Mutating a minibinder against a bacterial phosphodiester glycosidase domain-containing protein

Target sequence: MLERIAGIALTCLLISNNGLSSSAVKANDVARINGLPPIGKWMIAPDGTYAHWLGDSFEGKKLREPINIVIVDAVAKTADEARDRLTRACVQAGYPIRRGHSGGYHGFIGNKLWDQLPQQKDRAFSNEPFELTNNHGRLFGPASIDGKFWFTGSLSRERVAPLSKVKHAYVSFNQARDHFADALDQKSAYKKARFVKIDNALLGDTTCTTGDHDGVGILLEAEK

Starting binder sequence: MSDDLFDLDPDEFFALSPEERRAYAREEVEEERREQRRYGVDPGDEEEFTREFMRKFDAEERRR

Here is the predicted structure of the unmutated complex.
Amino acid sequence: MLERIAGIALTCLLISNNGLSSSAVKANDVARINGLPPIGKWMIAPDGTYAHWLGDSFEGKKLREPINIVIVDAVAKTADEARDRLTRACVQAGYPIRRGHSGGYHGFIGNKLWDQLPQQKDRAFSNEPFELTNNHGRLFGPASIDGKFWFTGSLSRERVAPLSKVKHAYVSFNQARDHFADALDQKSAYKKARFVKIDNALLGDTTCTTGDHDGVGILLEAEK
Amino acid sequence: MSDDLFDLDPDEFFALSPEERRAYAREEVEEERREQRRYGVDPGDEEEFTREFMRKFDAEERRR
């Protein structure tokens, strides 16, 4: 299956002990948040660099893709169970696995990079088909830390603009984060626990922006 | 049906005729229904679900 090949390739790309052994993520780009494991501030592209929106630039700058969701599951007993529980919750909340979204992304949790969910080639969790205005995202994990399974996520809202030189027009990070978290809270066992200051809004940066992202994530906790 | 049949990027999708895009959208809604069943999720009235999906799709097509 292409998903296993991608996962194997990413595992193999945990590469040189010299350049990448301690992190694919700079120390200042790892958030330290009370009650959470270390989490990376950014989604990581397949080539190991910080992910930027593949569509249009925003306000003349590269659009950096932030982590804006954190998820903890203290109920699941295995990584497979935690993954399956979260995937089912996303489908139940109106965020099924959908086509039209590049894959191979990673997220930093604890001390390493974690492959994305959905694992299928070129898929994201999304509340609408790619040809409609949609909220979509990838989740990363499950990282087993202190008897719990942790995920992070990067959610964004887009509109497909067929007359544009690039096809995916950015709309919002905050709107997608909020809608996704609300949907899970209302329709699944994953409940909004609190806001977390990830401090990952790029303010005053001359080459990159995080758009409307306010530097805040939402922590979701699985209930029994 | 084949996963290759439904793996269109945006350029490929918008190169389809309006009729072909509509047919693709019908297949997308059926795929979503299958996924819901796979994960044990009850989407409610199937005819209503499909009708609302296609109504939304048609409205967006008119905007293009």

All structures and outcomes here are computed predictions, and none has been tested by experiment.

Problem: Does F14L+F53Y strengthen or weaken the predicted complex with the target?

Solution: It weakens it, so the starting binder remains the parent, the design to beat. In the parent, F14 in helix 2 rests against the target's V160 and P162, and F53 in helix 4 against its P129. The mutant cannot be placed reliably on the target, so its contacts offer no explanation. The smaller leucine may cover its hydrophobic patch less well, but either mutation could be responsible.

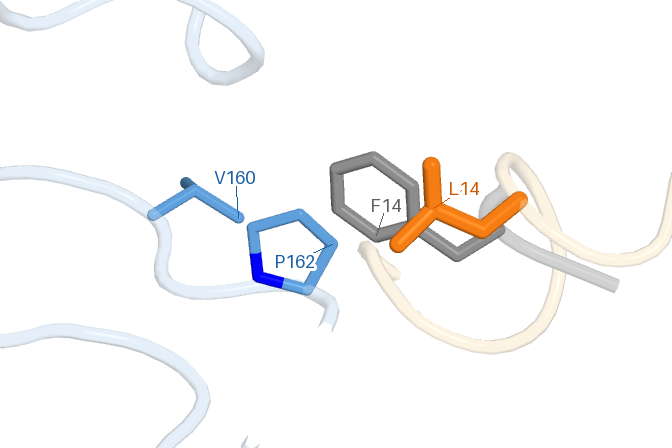
F14L near target V160 and P162, with the old side chain gray, the new one orange and target residues blue. These views use one predicted model apiece and draw its polar contacts as dashes; the discussion ignores those that don't recur across predictions.

Problem: Is the D3E+E35Q mutant predicted to strengthen or weaken binding?

Solution: It is predicted to strengthen it, and becomes the parent. Binder position 3, in helix 1, goes from no lasting contact to grazing the target's R99 and R123. In helix 3, E35 lies against target V91, P96 and I97 and hydrogen bonds to the I97 backbone. Q35 keeps the bond and the I97 contact, and a neutral amide plausibly suits this nonpolar spot better than a charge. Elsewhere, binder E28 gains a salt bridge to target R98, while binder E31 loses one to R99. Neither mutation is tested alone, so the credit stays with the pair.

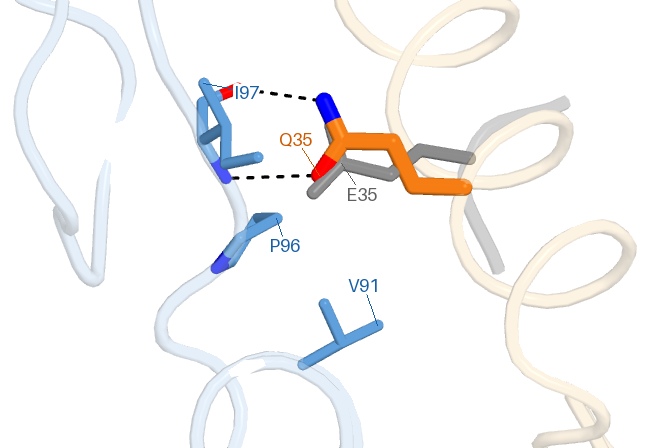
E35Q with target V91, P96 and I97.

Problem: Should F13Y+E32F be avoided?

Solution: No, it boosts predicted binding, and both mutations are carried forward. Y13 in helix 2 lies against the target's F130 and E131, just as phenylalanine does. In helix 3, F32 gives up the glutamate's salt bridge to target R98 but keeps its contact with P96. Aromatic rings sit well against proline, which may repay the lost charge pair, though the tyrosine could also contribute.

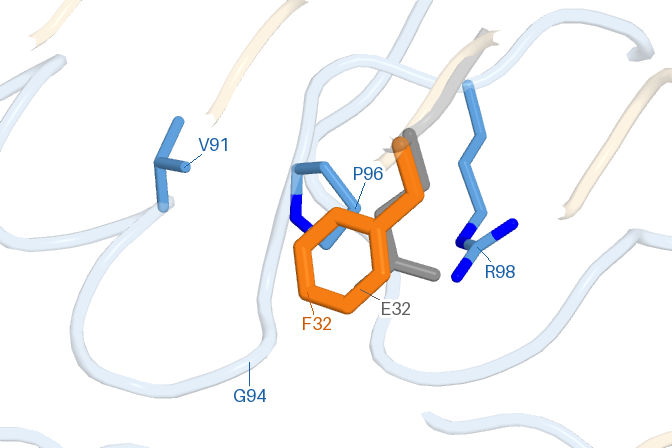
E32F with target V91, G94, P96 and R98.

Problem: How does L5S compare with the parent?

Solution: It probably matches the parent, and is not kept. Neither leucine nor serine at this helix 1 position makes a lasting contact with the target, so there seems to be little to gain or lose.

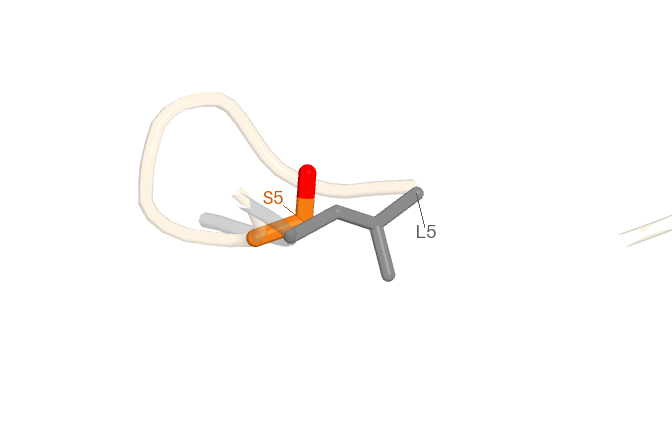
L5S, with no target residue near enough to be drawn.

Problem: Does Y39H+R64K push the predicted affinity up or down?

Solution: Neither direction, it seems, and the parent stays. Y39 in helix 3 covers T87, R88 and V91 on a target helix, and the smaller histidine ring still reaches the first two. At the binder's C-terminus, R64 hydrogen bonds to the backbone of target E131, which lysine only brushes. Both losses appear tolerable, perhaps helped by a new contact between binder Q35 and target P96.

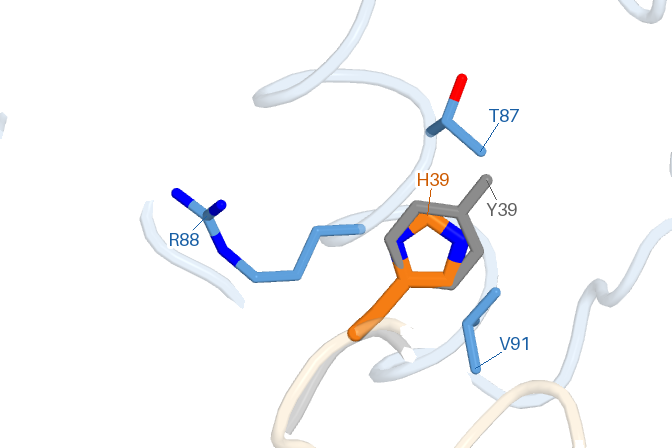
Y39H with target T87, R88 and V91.

Problem: Would the binder be expected to bind better or worse after P10S?

Solution: Neither; it should be similar, so proline stays. In helix 2, P10 touches the target's F130, whereas serine touches its K167. One small contact replaces another, which suggests that the proline ring is not essential.

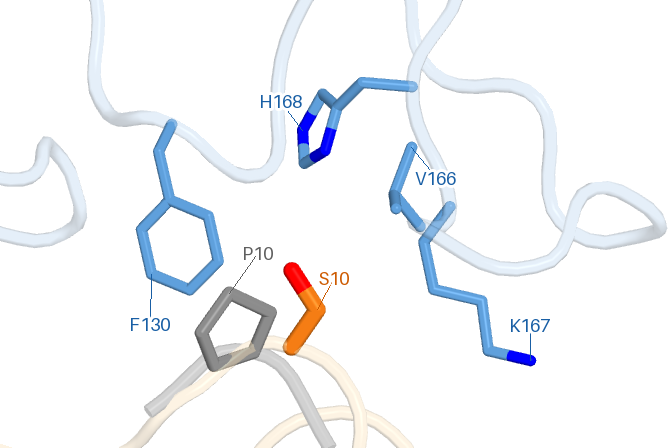
P10S with target F130, V166, K167 and H168.

Problem: Does F14E+V41E strengthen or weaken the modelled complex?

Solution: It weakens it greatly, and is discarded. Binder F14 now lies against target V160 and K167, and glutamate keeps only K167. V41, in the loop after helix 3, touches target V91 and Q92, and glutamate keeps only Q92. Each mutation thus replaces a hydrophobic side chain with a charge and loses a target valine, a likely cause of the drop, though their shares are unknown. Binder F6 also loses a backbone hydrogen bond to target R99.

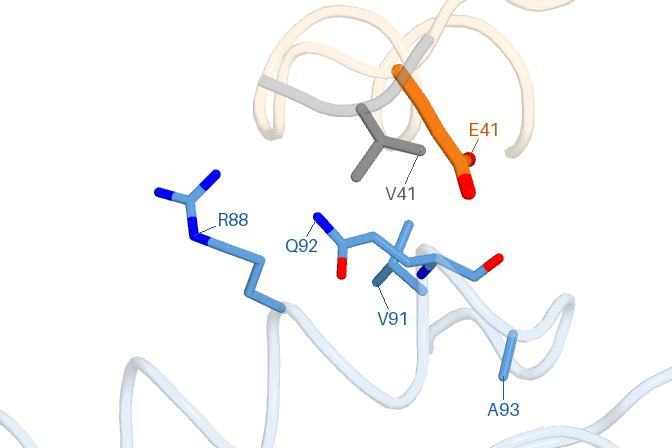
V41E with target R88, V91, Q92 and A93.

Problem: Is the Q35H mutant predicted to strengthen or weaken binding?

Solution: It is predicted to weaken it severely, so glutamine stays. Binder Q35 fits against target V91 and I97 and hydrogen bonds to the I97 backbone. With histidine, no dependable binding arrangement emerges. Glutamate and glutamine have the same reach and both make that bond, so a shorter, stiffer ring may be unable to meet the same geometry.

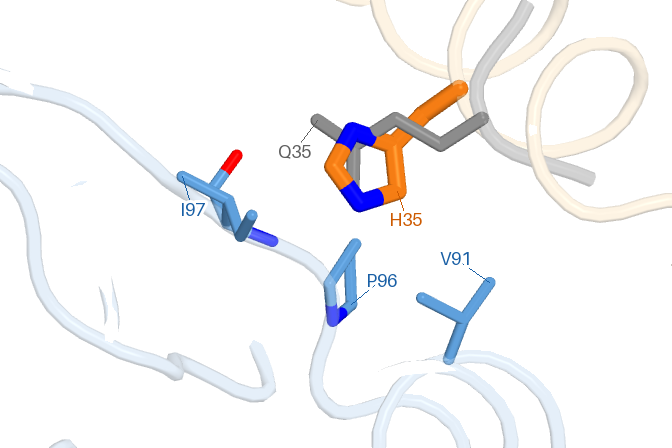
Q35H with target V91, P96 and I97.

Problem: Should D7N+V41I be avoided?

Solution: Not necessarily; it is predicted to be neutral, and the parent is unchanged. D7 in helix 1 forms a salt bridge with target R123, while uncharged asparagine only skims R99. Binder I41 keeps the contacts with target V91 and Q92 and adds R88, so this site seems to have room for a larger hydrophobic side chain. The two effects may cancel, or both may be small.

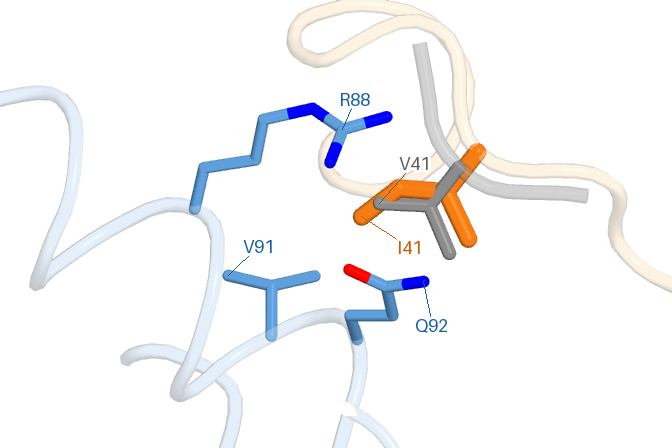
V41I with target R88, V91 and Q92.

Problem: How does A25G+Y39R compare with the parent?

Solution: It is predicted to underperform by a wide margin, and is dropped. Both positions are in helix 3. A25 makes only glancing contact with target E131, and glycine makes nothing lasting. R39 still meets target T87, R88 and V91, with a backbone hydrogen bond to R88, so local contacts do not explain the drop. Glycine may loosen the helix, or the new positive charge may sit poorly beside R88. Elsewhere, binder Y13 loses target F130 and binder V41 loses V91.

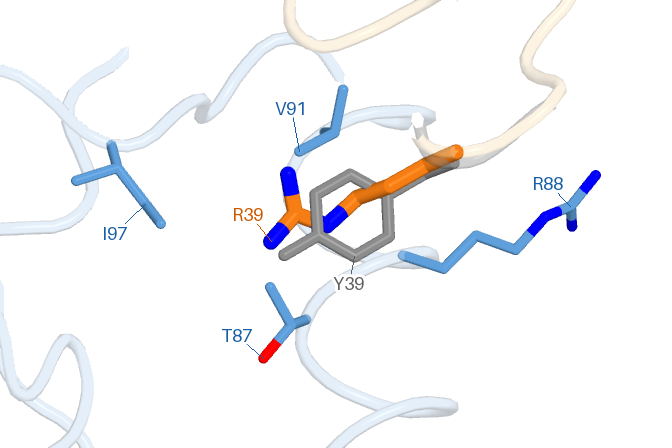
Y39R with target T87, R88, V91 and I97.

Problem: Does E28Y move the predicted affinity up or down?

Solution: Down, so glutamate stays. E28 in helix 3 forms salt bridges with the target's R98 and R99 and touches P129, although it also sits near the like-charged E131. Tyrosine lies against target E128 and P129 but forms neither bridge, and binder Y24 and F6 lose hydrogen bonds to R99. A few new contacts appear elsewhere, yet pairing with the two arginines seems to be worth more.

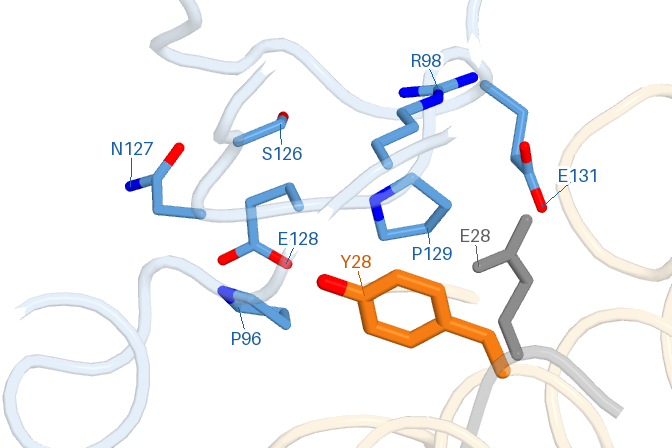
E28Y with target P96, R98, S126, N127, E128, P129 and E131.

Problem: Would the binder be expected to bind better or worse after P10V+Q35A?

Solution: Much worse, apparently, and neither mutation is kept. Binder V10 retains target F130 and adds K167. Binder A35 cannot hydrogen bond to the backbone of target I97 and only grazes V91 and P96. Since position 10 tolerates serine and position 35 suffers with histidine alone, Q35A is the likelier cause, though it is not isolated here. New hydrogen bonds from binder G40 and E60 do not rescue the mutant.

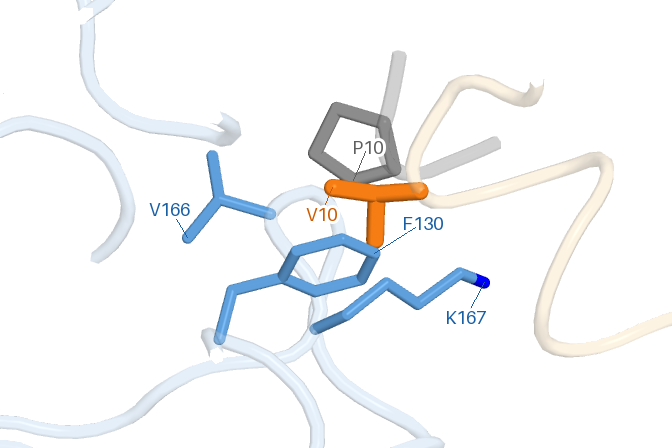
P10V with target F130, V166 and K167.

Problem: Does F53Q strengthen or weaken the predicted complex?

Solution: It strengthens it, and this mutant becomes the parent. In helix 4, F53 leans on target P129, whereas glutamine hydrogen bonds to the neighboring E128. Binder K56 also gains a contact with target L132. A flexible hydrogen bond donor seems to suit this acidic loop. Polarity alone may not suffice, since the earlier mutant with tyrosine here fares worse, although it also carries F14L.

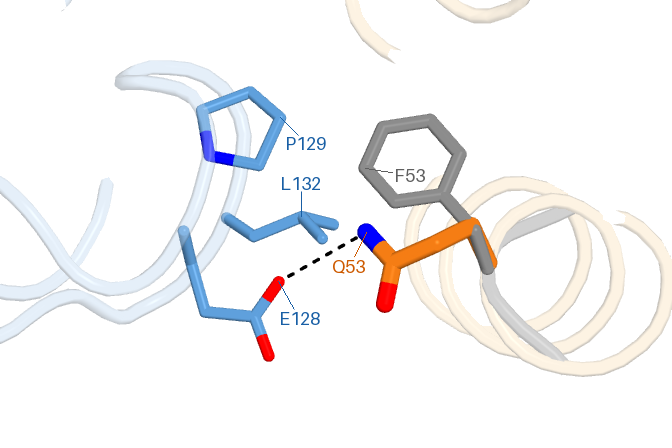
F53Q with target E128, P129 and L132.

Problem: Is the E31D mutant predicted to strengthen or weaken binding?

Solution: Neither; predicted binding stays about the same, and the parent stands. E31 in helix 3 has no lasting target contact in this parent, and aspartate keeps the charge while just brushing target I97. The position appears to be peripheral.

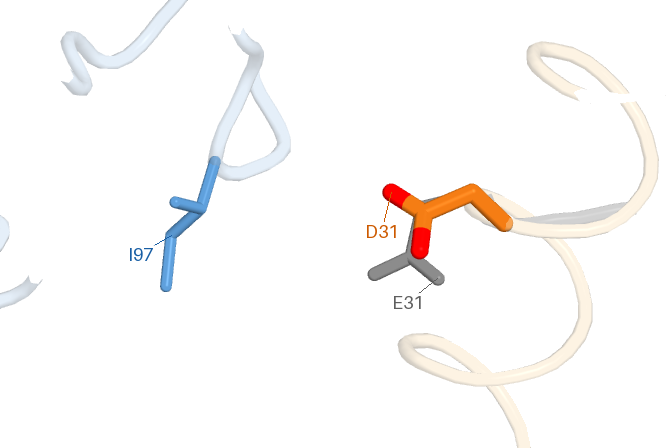
E31D with target I97.

Problem: Should F6P be avoided?

Solution: Not necessarily; it is neutral in the prediction, and is not adopted. F6 in helix 1 lies against target R99, which proline hardly reaches. Binder L5 moves in against that arginine, perhaps making up for the missing ring.

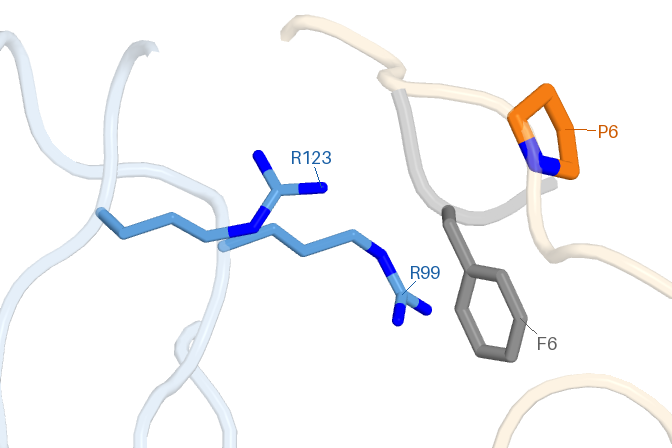
F6P with target R99 and R123.

The best design carries D3E+F13Y+E32F+E35Q+F53Q. It has a confidently modelled interface and is predicted to bind far better than the starting binder.

Final binder sequence: MSEDLFDLDPDEYFALSPEERRAYAREEVEEFRRQQRRYGVDPGDEEEFTREQMRKFDAEERRR

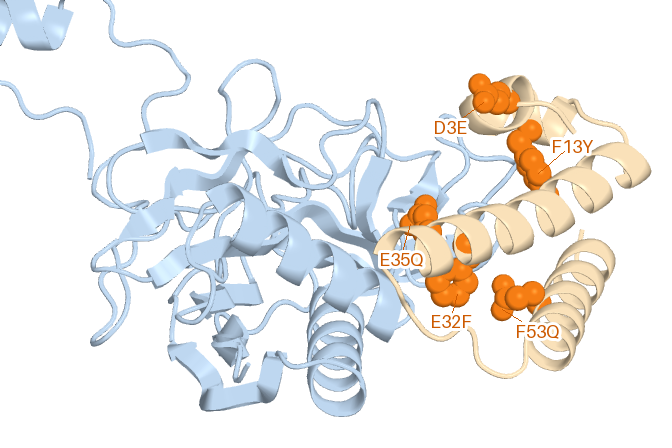
The final complex, with the target pale blue, the binder pale orange and the side chains that differ from the start as orange spheres.

For this target, the predictions favor an interface built around binder helix 3. The clearest preferences there are an acid at position 28 to pair with target R98 and R99, and a side chain at 35 that can hydrogen bond to the I97 backbone, with glutamine in the best design. In helix 4, they favor glutamine at 53 for target E128, which binder K56 also engages.

Evidence from paired mutations points to hydrophobic side chains at binder positions 14 and 41, covering target V160 and V91. It also supports rings at 13 against target F130, at 32 against P96, and at 39 against T87 and R88. Binder positions 5, 6, 10 and 31 tolerate the single changes tried.

The predictions argue against histidine at 35 and tyrosine at 28. With less certainty about the individual culprit, they also discourage alanine at 35, glutamates at 14 and 41, and the combinations A25G+Y39R and F14L+F53Y.